# Mutating a minibinder against a putative proline dehydrogenase

The target was a putative proline dehydrogenase superfamily protein from Burkholderiaceae.

Target sequence: MNNEIKTLAAAALKGFAANPQYSQRFRQGTALREWLQVPASRYIVAGDAGTAVDRMRLLAGKGYEVGLEYVGENVTDRDEVRRIEAQYLQLIDLLPHGGLGRRTELNFDLSNVGLLIAPDLACEVTGRIVAAADEKGAFVTLSMERFPMVDDILSVFHRLAASHANIGITLQAYLHRTPDDLDAVLRTGRKIRLVKGVYDEIPERALPRSPALDDRYAELARRMTDAGIDRSFATQDPALIERLMRDGLLADRAEIEMLHGVQPTRLRDLRRDGVKCRVYGTFGDNWYLHFLHRLAEAPETVLQALADIHDPSRIVFGGEY

Starting binder: MSEEDEDKIYEMLAEILEAAPDMDDESLIESFKLWLELYEAADRGDEEAVEEALERLRRIIRR

Structure prediction before any mutation:
Amino acid sequence: MNNEIKTLAAAALKGFAANPQYSQRFRQGTALREWLQVPASRYIVAGDAGTAVDRMRLLAGKGYEVGLEYVGENVTDRDEVRRIEAQYLQLIDLLPHGGLGRRTELNFDLSNVGLLIAPDLACEVTGRIVAAADEKGAFVTLSMERFPMVDDILSVFHRLAASHANIGITLQAYLHRTPDDLDAVLRTGRKIRLVKGVYDEIPERALPRSPALDDRYAELARRMTDAGIDRSFATQDPALIERLMRDGLLADRAEIEMLHGVQPTRLRDLRRDGVKCRVYGTFGDNWYLHFLHRLAEAPETVLQALADIHDPSRIVFGGEY
Amino acid sequence: MSEEDEDKIYEMLAEILEAAPDMDDESLIESFKLWLELYEAADRGDEEAVEEALERLRRIIRR
């Protein structure tokens, strides 16, 4: 089948997603936004924090670990940082004391809480969110971002891990530096989310999608398992999941984590097989980029989106879990 | 559907998306609806309908 043509379609979707004129149109409430809101709701937990908490409680009741990220834009001004902080504090306030019956995860990019303004600002804002989350039995896992930000993200993580137990970090298997960075992160004893990596990094910095990347992922997973830390293997790749299972790496404090709406039936099958499973949810009104990136990862899902528009009853929250 | 028709379908999707910033919402929505017609024609093997849908899409995109 034609991987070259699907790659072209995926690149076009990413280009469309990256167009600032379209981001601006989506914020202004266009006819296109209204039309696409139906299929977008497959991948977005809710527009607001209250509904997001209620829906994640439903998934927790089915036996899933749950997590939420507020969908945001790249942030370069302090007023927007304060608004994002307020979104997380409001979300945390809505969590019941004792949680959702499962340990709730909060996720964000440090660039959305001021990293690009000043690392000290990101550290202060994140520290307040982490402290508030701790009072509700929740924890924060920081995303890893593009290569130039890796040092600053790790620095903020290590500073916060020195003072807080309920913070974790994402590492990207494809970066050549990650095996070395893992040494220091493992010494903190904190949770690690392991992803392959999704940015277009040059080969001097990162492995391509390849058997070599899968080998590195599995070796990093083994090192995390041997260290006995809480760990999430965030991947939808069935061959990699099967490998992790065969290698005995999905036991104890390990979990498989998937984005909400992408492969819920596969995650359900894993849960029924006794694998600990986490749903990574997103919420908020600015869902545009998240949705288009979902389509770009599998351009054939454009047909699913058009079917969803034609028959909105195809989307029932939690129905496939 | 044939491999050739599948290639035409995804090539046209990329063309719609590349043209999208210059289209108003109604034209872009129409383009996606025509793209579905293209897919359905290809799925049933109706090559005349495939070419007709492609021609209609190219007309919208090039305007």

All structures and mutation effects described here were computed, not measured by experiment.

## Along binder helices 1 and 2

The first step paired E6→V with A14→F in helix 1, and the variant was predicted to bind far worse than the starting design, which remained the baseline. Binder E6 had rested against target M1, while A14 had only grazed target L8, A9 and A12. The variant could not be placed reliably on the target. A phenyl ring may have been too bulky so near the target helix, but neither mutation was tested alone.

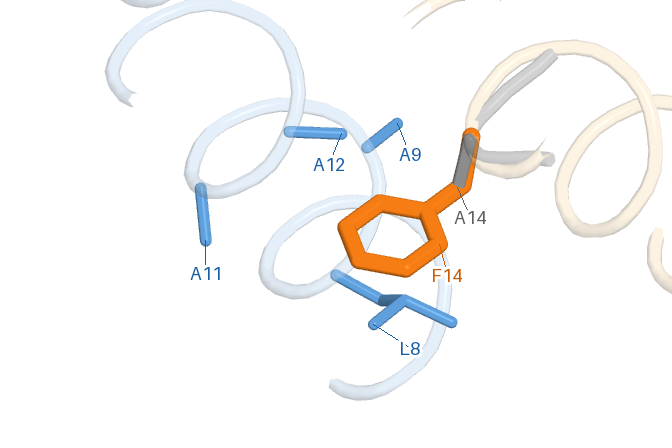
A14→F laid onto the baseline pose near target L8, A9 and A12, with the old side chain gray, the new one orange and target residues blue. Dashes in these pictures mark polar contacts in a single prediction; the text goes by what most predictions agree on, which may be fewer bonds.

With L28→M and I29→V in helix 2, modelled binding came out far weaker than for the baseline. Binder L28 had nestled against target F16, Y22 and L32, and I29 against target A31, L32 and W35. No trustworthy pose emerged, and the pair was dropped. The more flexible methionine, the shorter valine or both may have fitted this hydrophobic patch poorly.

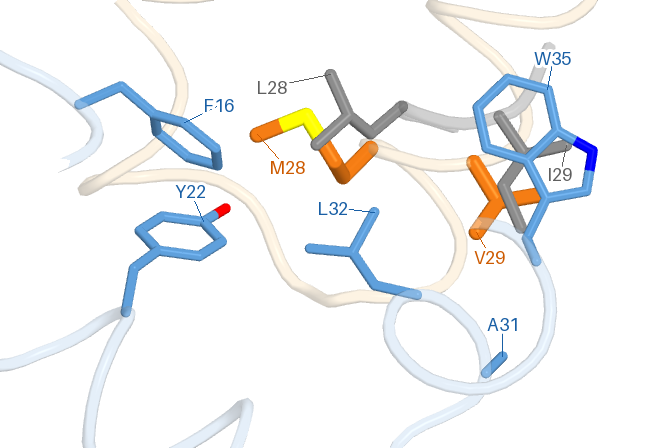
L28→M and I29→V beside target F16, Y22, A31, L32 and W35.

E18→D in helix 1 with E26→K in helix 2 was predicted to leave the binder less able to bind. Position 18 had no lasting contact either way, and position 26 lost a faint touch on target A31. Binder K33 also came away from target W35. These small shifts did not single out a cause, and both glutamates stayed.

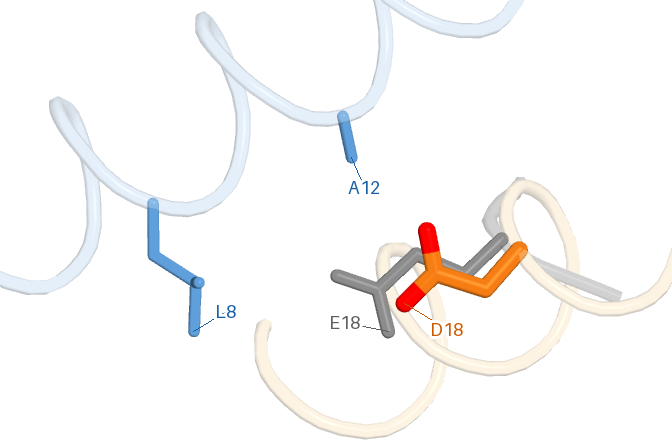
E18→D with target L8 and A12.

D5→N made essentially no difference to computed binding. Neither side chain at this helix 1 position engaged the target steadily, which probably explained why removing the charge mattered so little. The baseline kept D5.

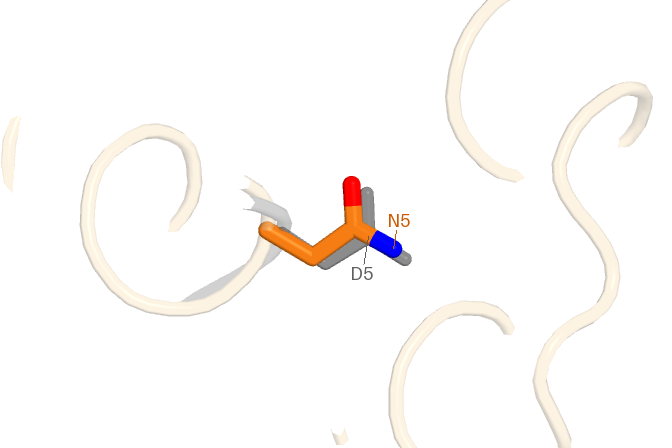
D5→N, with no target residue near enough to draw.

Predicted affinity following P21→R, at the end of helix 1, turned out lower. The proline had lain against target Y22, and arginine kept that contact while adding a backbone hydrogen bond to it, so the contacts did not explain the loss. Proline's rigid ring may have helped shape the turn out of the helix, and it was retained.

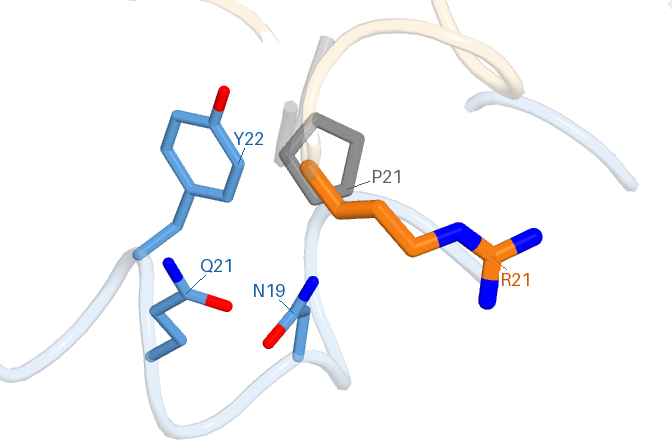
P21→R near target N19, Q21 and Y22.

Taken together, A14→L and L28→A appeared to disfavor modelled binding strongly. Leucine added bulk facing target L8, A9 and A12, while alanine removed most of the side chain that had reached target F16, Y22 and L32. Crowding, a cavity or both were plausible, but there was no dependable pose to inspect. The starting design was still the baseline.

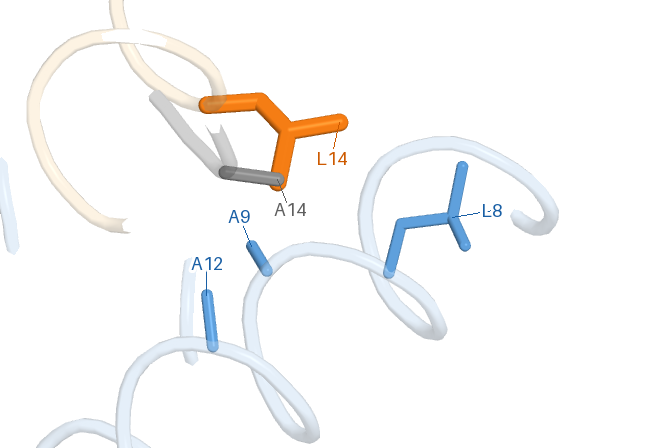
A14→L facing target L8, A9 and A12.

## The target helices around L303 and A9

The W35→I variant, mutated in binder helix 2, was predicted to bind the target better. Tryptophan had spanned target V302, L303 and L306, whereas isoleucine met only L306. However, binder E6 and I9 now reached target L303, and Y10 hydrogen-bonded to the backbone of target P299. The smaller side chain may have let helix 1 settle closer, offsetting the loss of Y10's packing against target E300 and of binder D25's hydrogen bonds to target T30 and A31. This variant became the baseline.

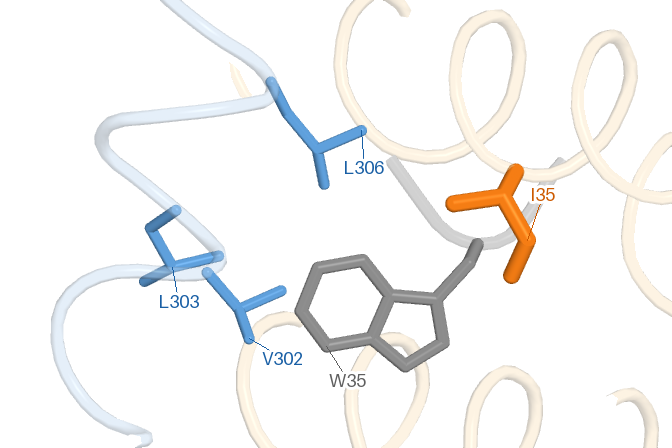
Binder W35→I against target V302, L303 and L306.

With A14→T, computed binding came out stronger than for that new baseline. Where alanine had hardly reached the target, threonine formed a hydrogen bond to the backbone of target A9. Binder D25 also gained packing against target R25. Threonine, compact and carrying a hydroxyl, plausibly suited a gap too tight for phenylalanine or leucine, although those had been tried only alongside other mutations. T14 was carried forward with I35.

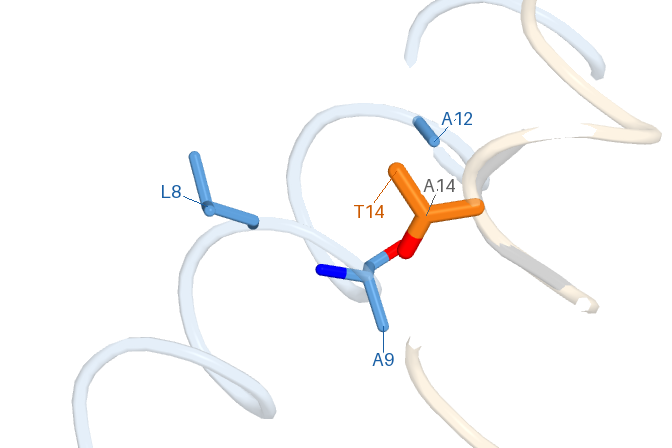
A14→T beside target L8, A9 and A12.

## Around target W35 and both ends of the target chain

K33→E in helix 2 was expected to leave the binder far less able to bind. Lysine had only brushed target W35 in this baseline, while glutamate lay against it and made a hydrogen bond. Binder Y10 meanwhile traded packing with target L303 for E300. The contacts did not account for so large a drop, though reversing a charge on an already acidic binder may have contributed. K33 stayed.

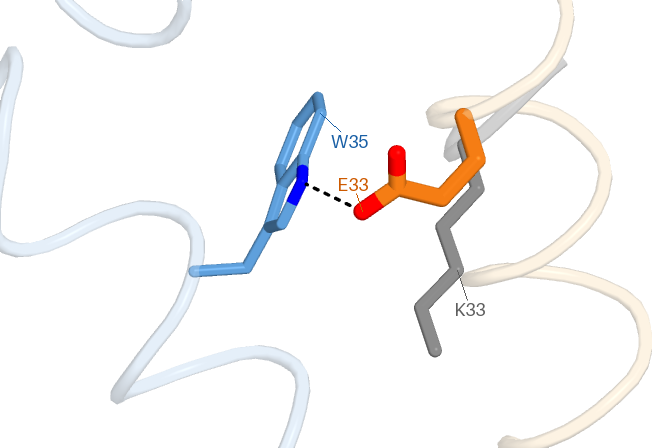
K33→E next to target W35.

Y10→F in helix 1 made predicted binding weaker. Tyrosine had bridged two target segments, touching M1, I5 and K6 on one side and P299, V302 and L303 on the other, with hydrogen bonds to the backbone of P299 and E300. Phenylalanine, lacking the hydroxyl, lost those bonds and contacted only the second segment. Losing the bridge may have been the cost, and the mutation was discarded.

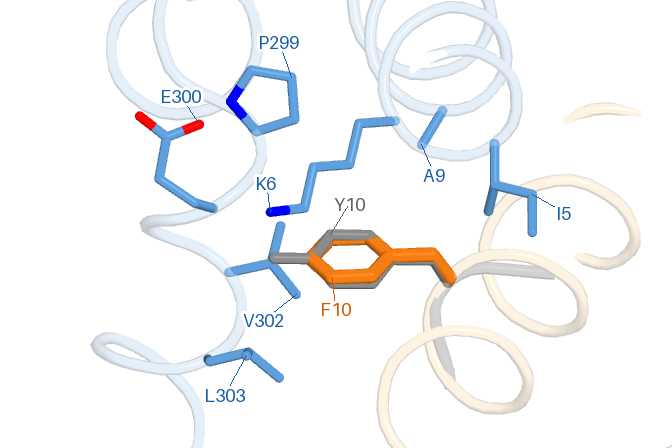
Y10→F among target I5, K6, P299, E300, V302 and L303.

Modelled affinity following L36→M in helix 2 turned out lower. Methionine kept leucine's contacts with target L306, I309 and H310 and added target W35, so no lost contact explained the result. A flexible chain may have paid more to become ordered than the branched leucine, which remained in place.

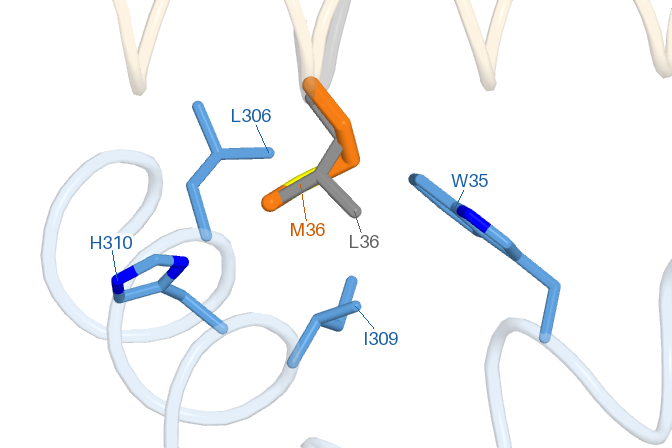
L36→M among target W35, L306, I309 and H310.

Taken on its own, E3→R appeared to disfavor computed binding. Near the start of helix 1, glutamate had made glancing contact with target M1, and arginine held no steady contact. The acid may have been attracted to the target's positively charged amino terminus. The baseline was unchanged.

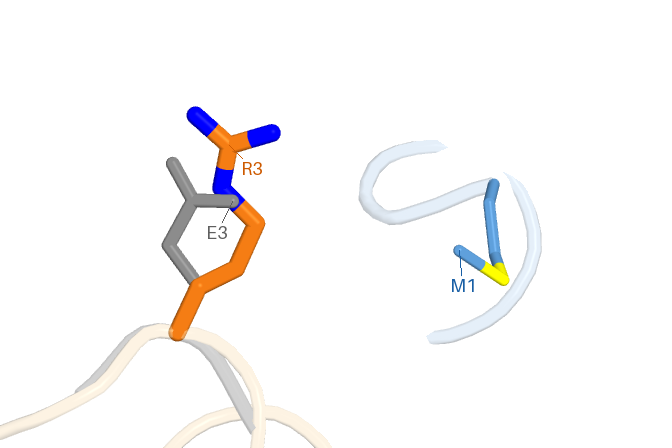
E3→R near target M1.

The binder's L13→W variant, in helix 1, was predicted to bind worse. Tryptophan kept leucine's contact with target V302 and reached target L13, and binder T14 gained target A12. In helix 2, however, L28 lost target F16, and both I35 and L36 lost target L306. The large ring seemed to wedge that helix away, and it was not kept.

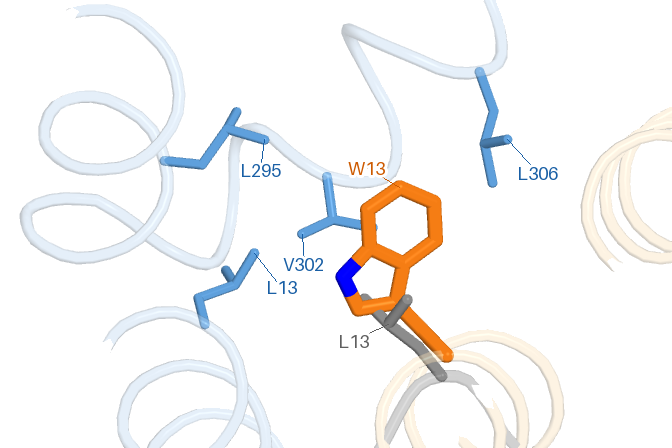
Binder L13→W among target L13, L295, V302 and L306.

With E3→L, modelled binding came out weaker than for the baseline. Like arginine, leucine lost the light touch on target M1. Similar results from a positive and a neutral replacement suggested that the glutamate itself was useful, and it stayed.

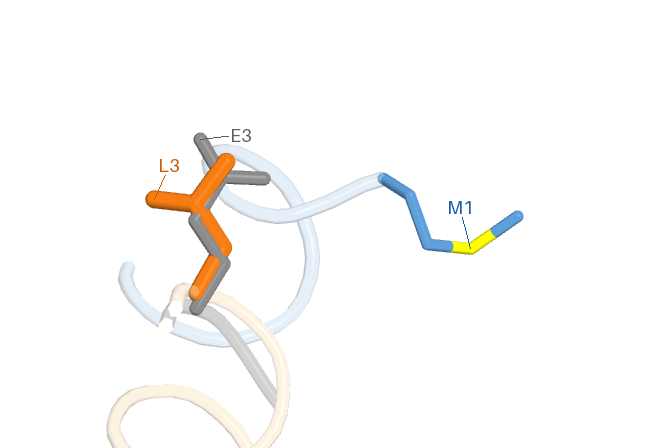
E3→L near target M1.

The step combining Y10→L with D25→E was predicted to leave the binder better able to bind. Leucine gave up tyrosine's hydrogen bonds and its contact with target L303, but gained target A9 and still joined M1, I5 and K6 to P299 and V302. Set beside Y10→F, this suggested that bridging mattered more than the hydroxyl. In helix 2, E25 lost aspartate's salt bridge to target R25 and only skimmed R25 and T30. Binder D7 gained a hydrogen bond to the backbone of target N2, while T14 lost its bond to target A9. Both mutations were kept, though neither could be credited alone.

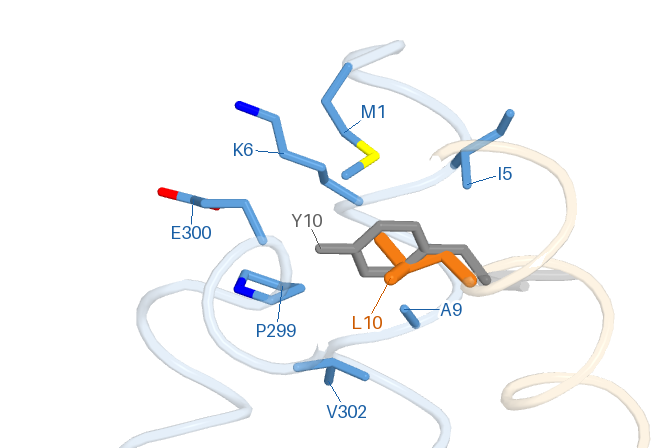
Y10→L among target M1, I5, K6, A9, P299 and V302.

## The whole interface

The best design carried Y10→L, A14→T, D25→E and W35→I. It was predicted to bind far better than the starting design, with a confidently modelled interface.

Final binder: MSEEDEDKILEMLTEILEAAPDMDEESLIESFKLILELYEAADRGDEEAVEEALERLRRIIRR

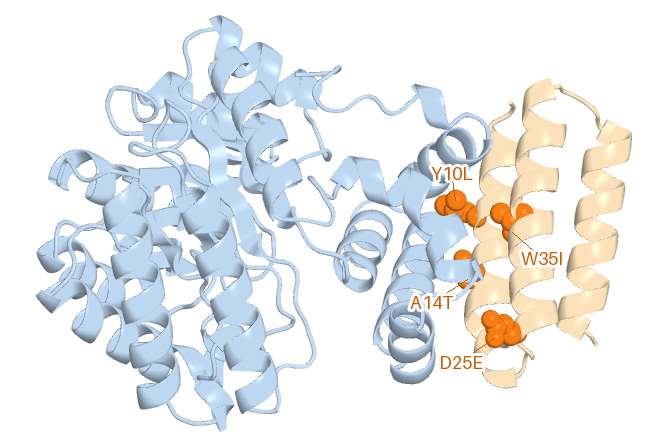
The final complex, with the target pale blue, the binder pale orange and side chains that differ from the start as orange spheres.

The predictions favored a largely hydrophobic binder face with carefully sized side chains. On helix 1, that meant an aliphatic L10 bridging the target's I5 and P299 regions, a compact T14 against target L8, and L17 and A20 covering the patch around target F16. On helix 2, it meant L28 against target F16 and Y22, aromatic F32 against target L32 and W35, and I35, L36 and Y39 around target L306. Binder E3, D7 and E40 supplied hydrogen bonds at the edges. Positions 7, 17, 20, 32, 39 and 40 were never mutated, so their roles rested on modelled contacts alone.

In the binder, the predictions disfavored tryptophan at 13 or 35, phenylalanine at 10, methionine at 36, arginine at 21, arginine or leucine at 3, and especially glutamate at 33. Less certainly, since the mutations came in pairs, they also argued against bulky residues at 14 and against replacing L28.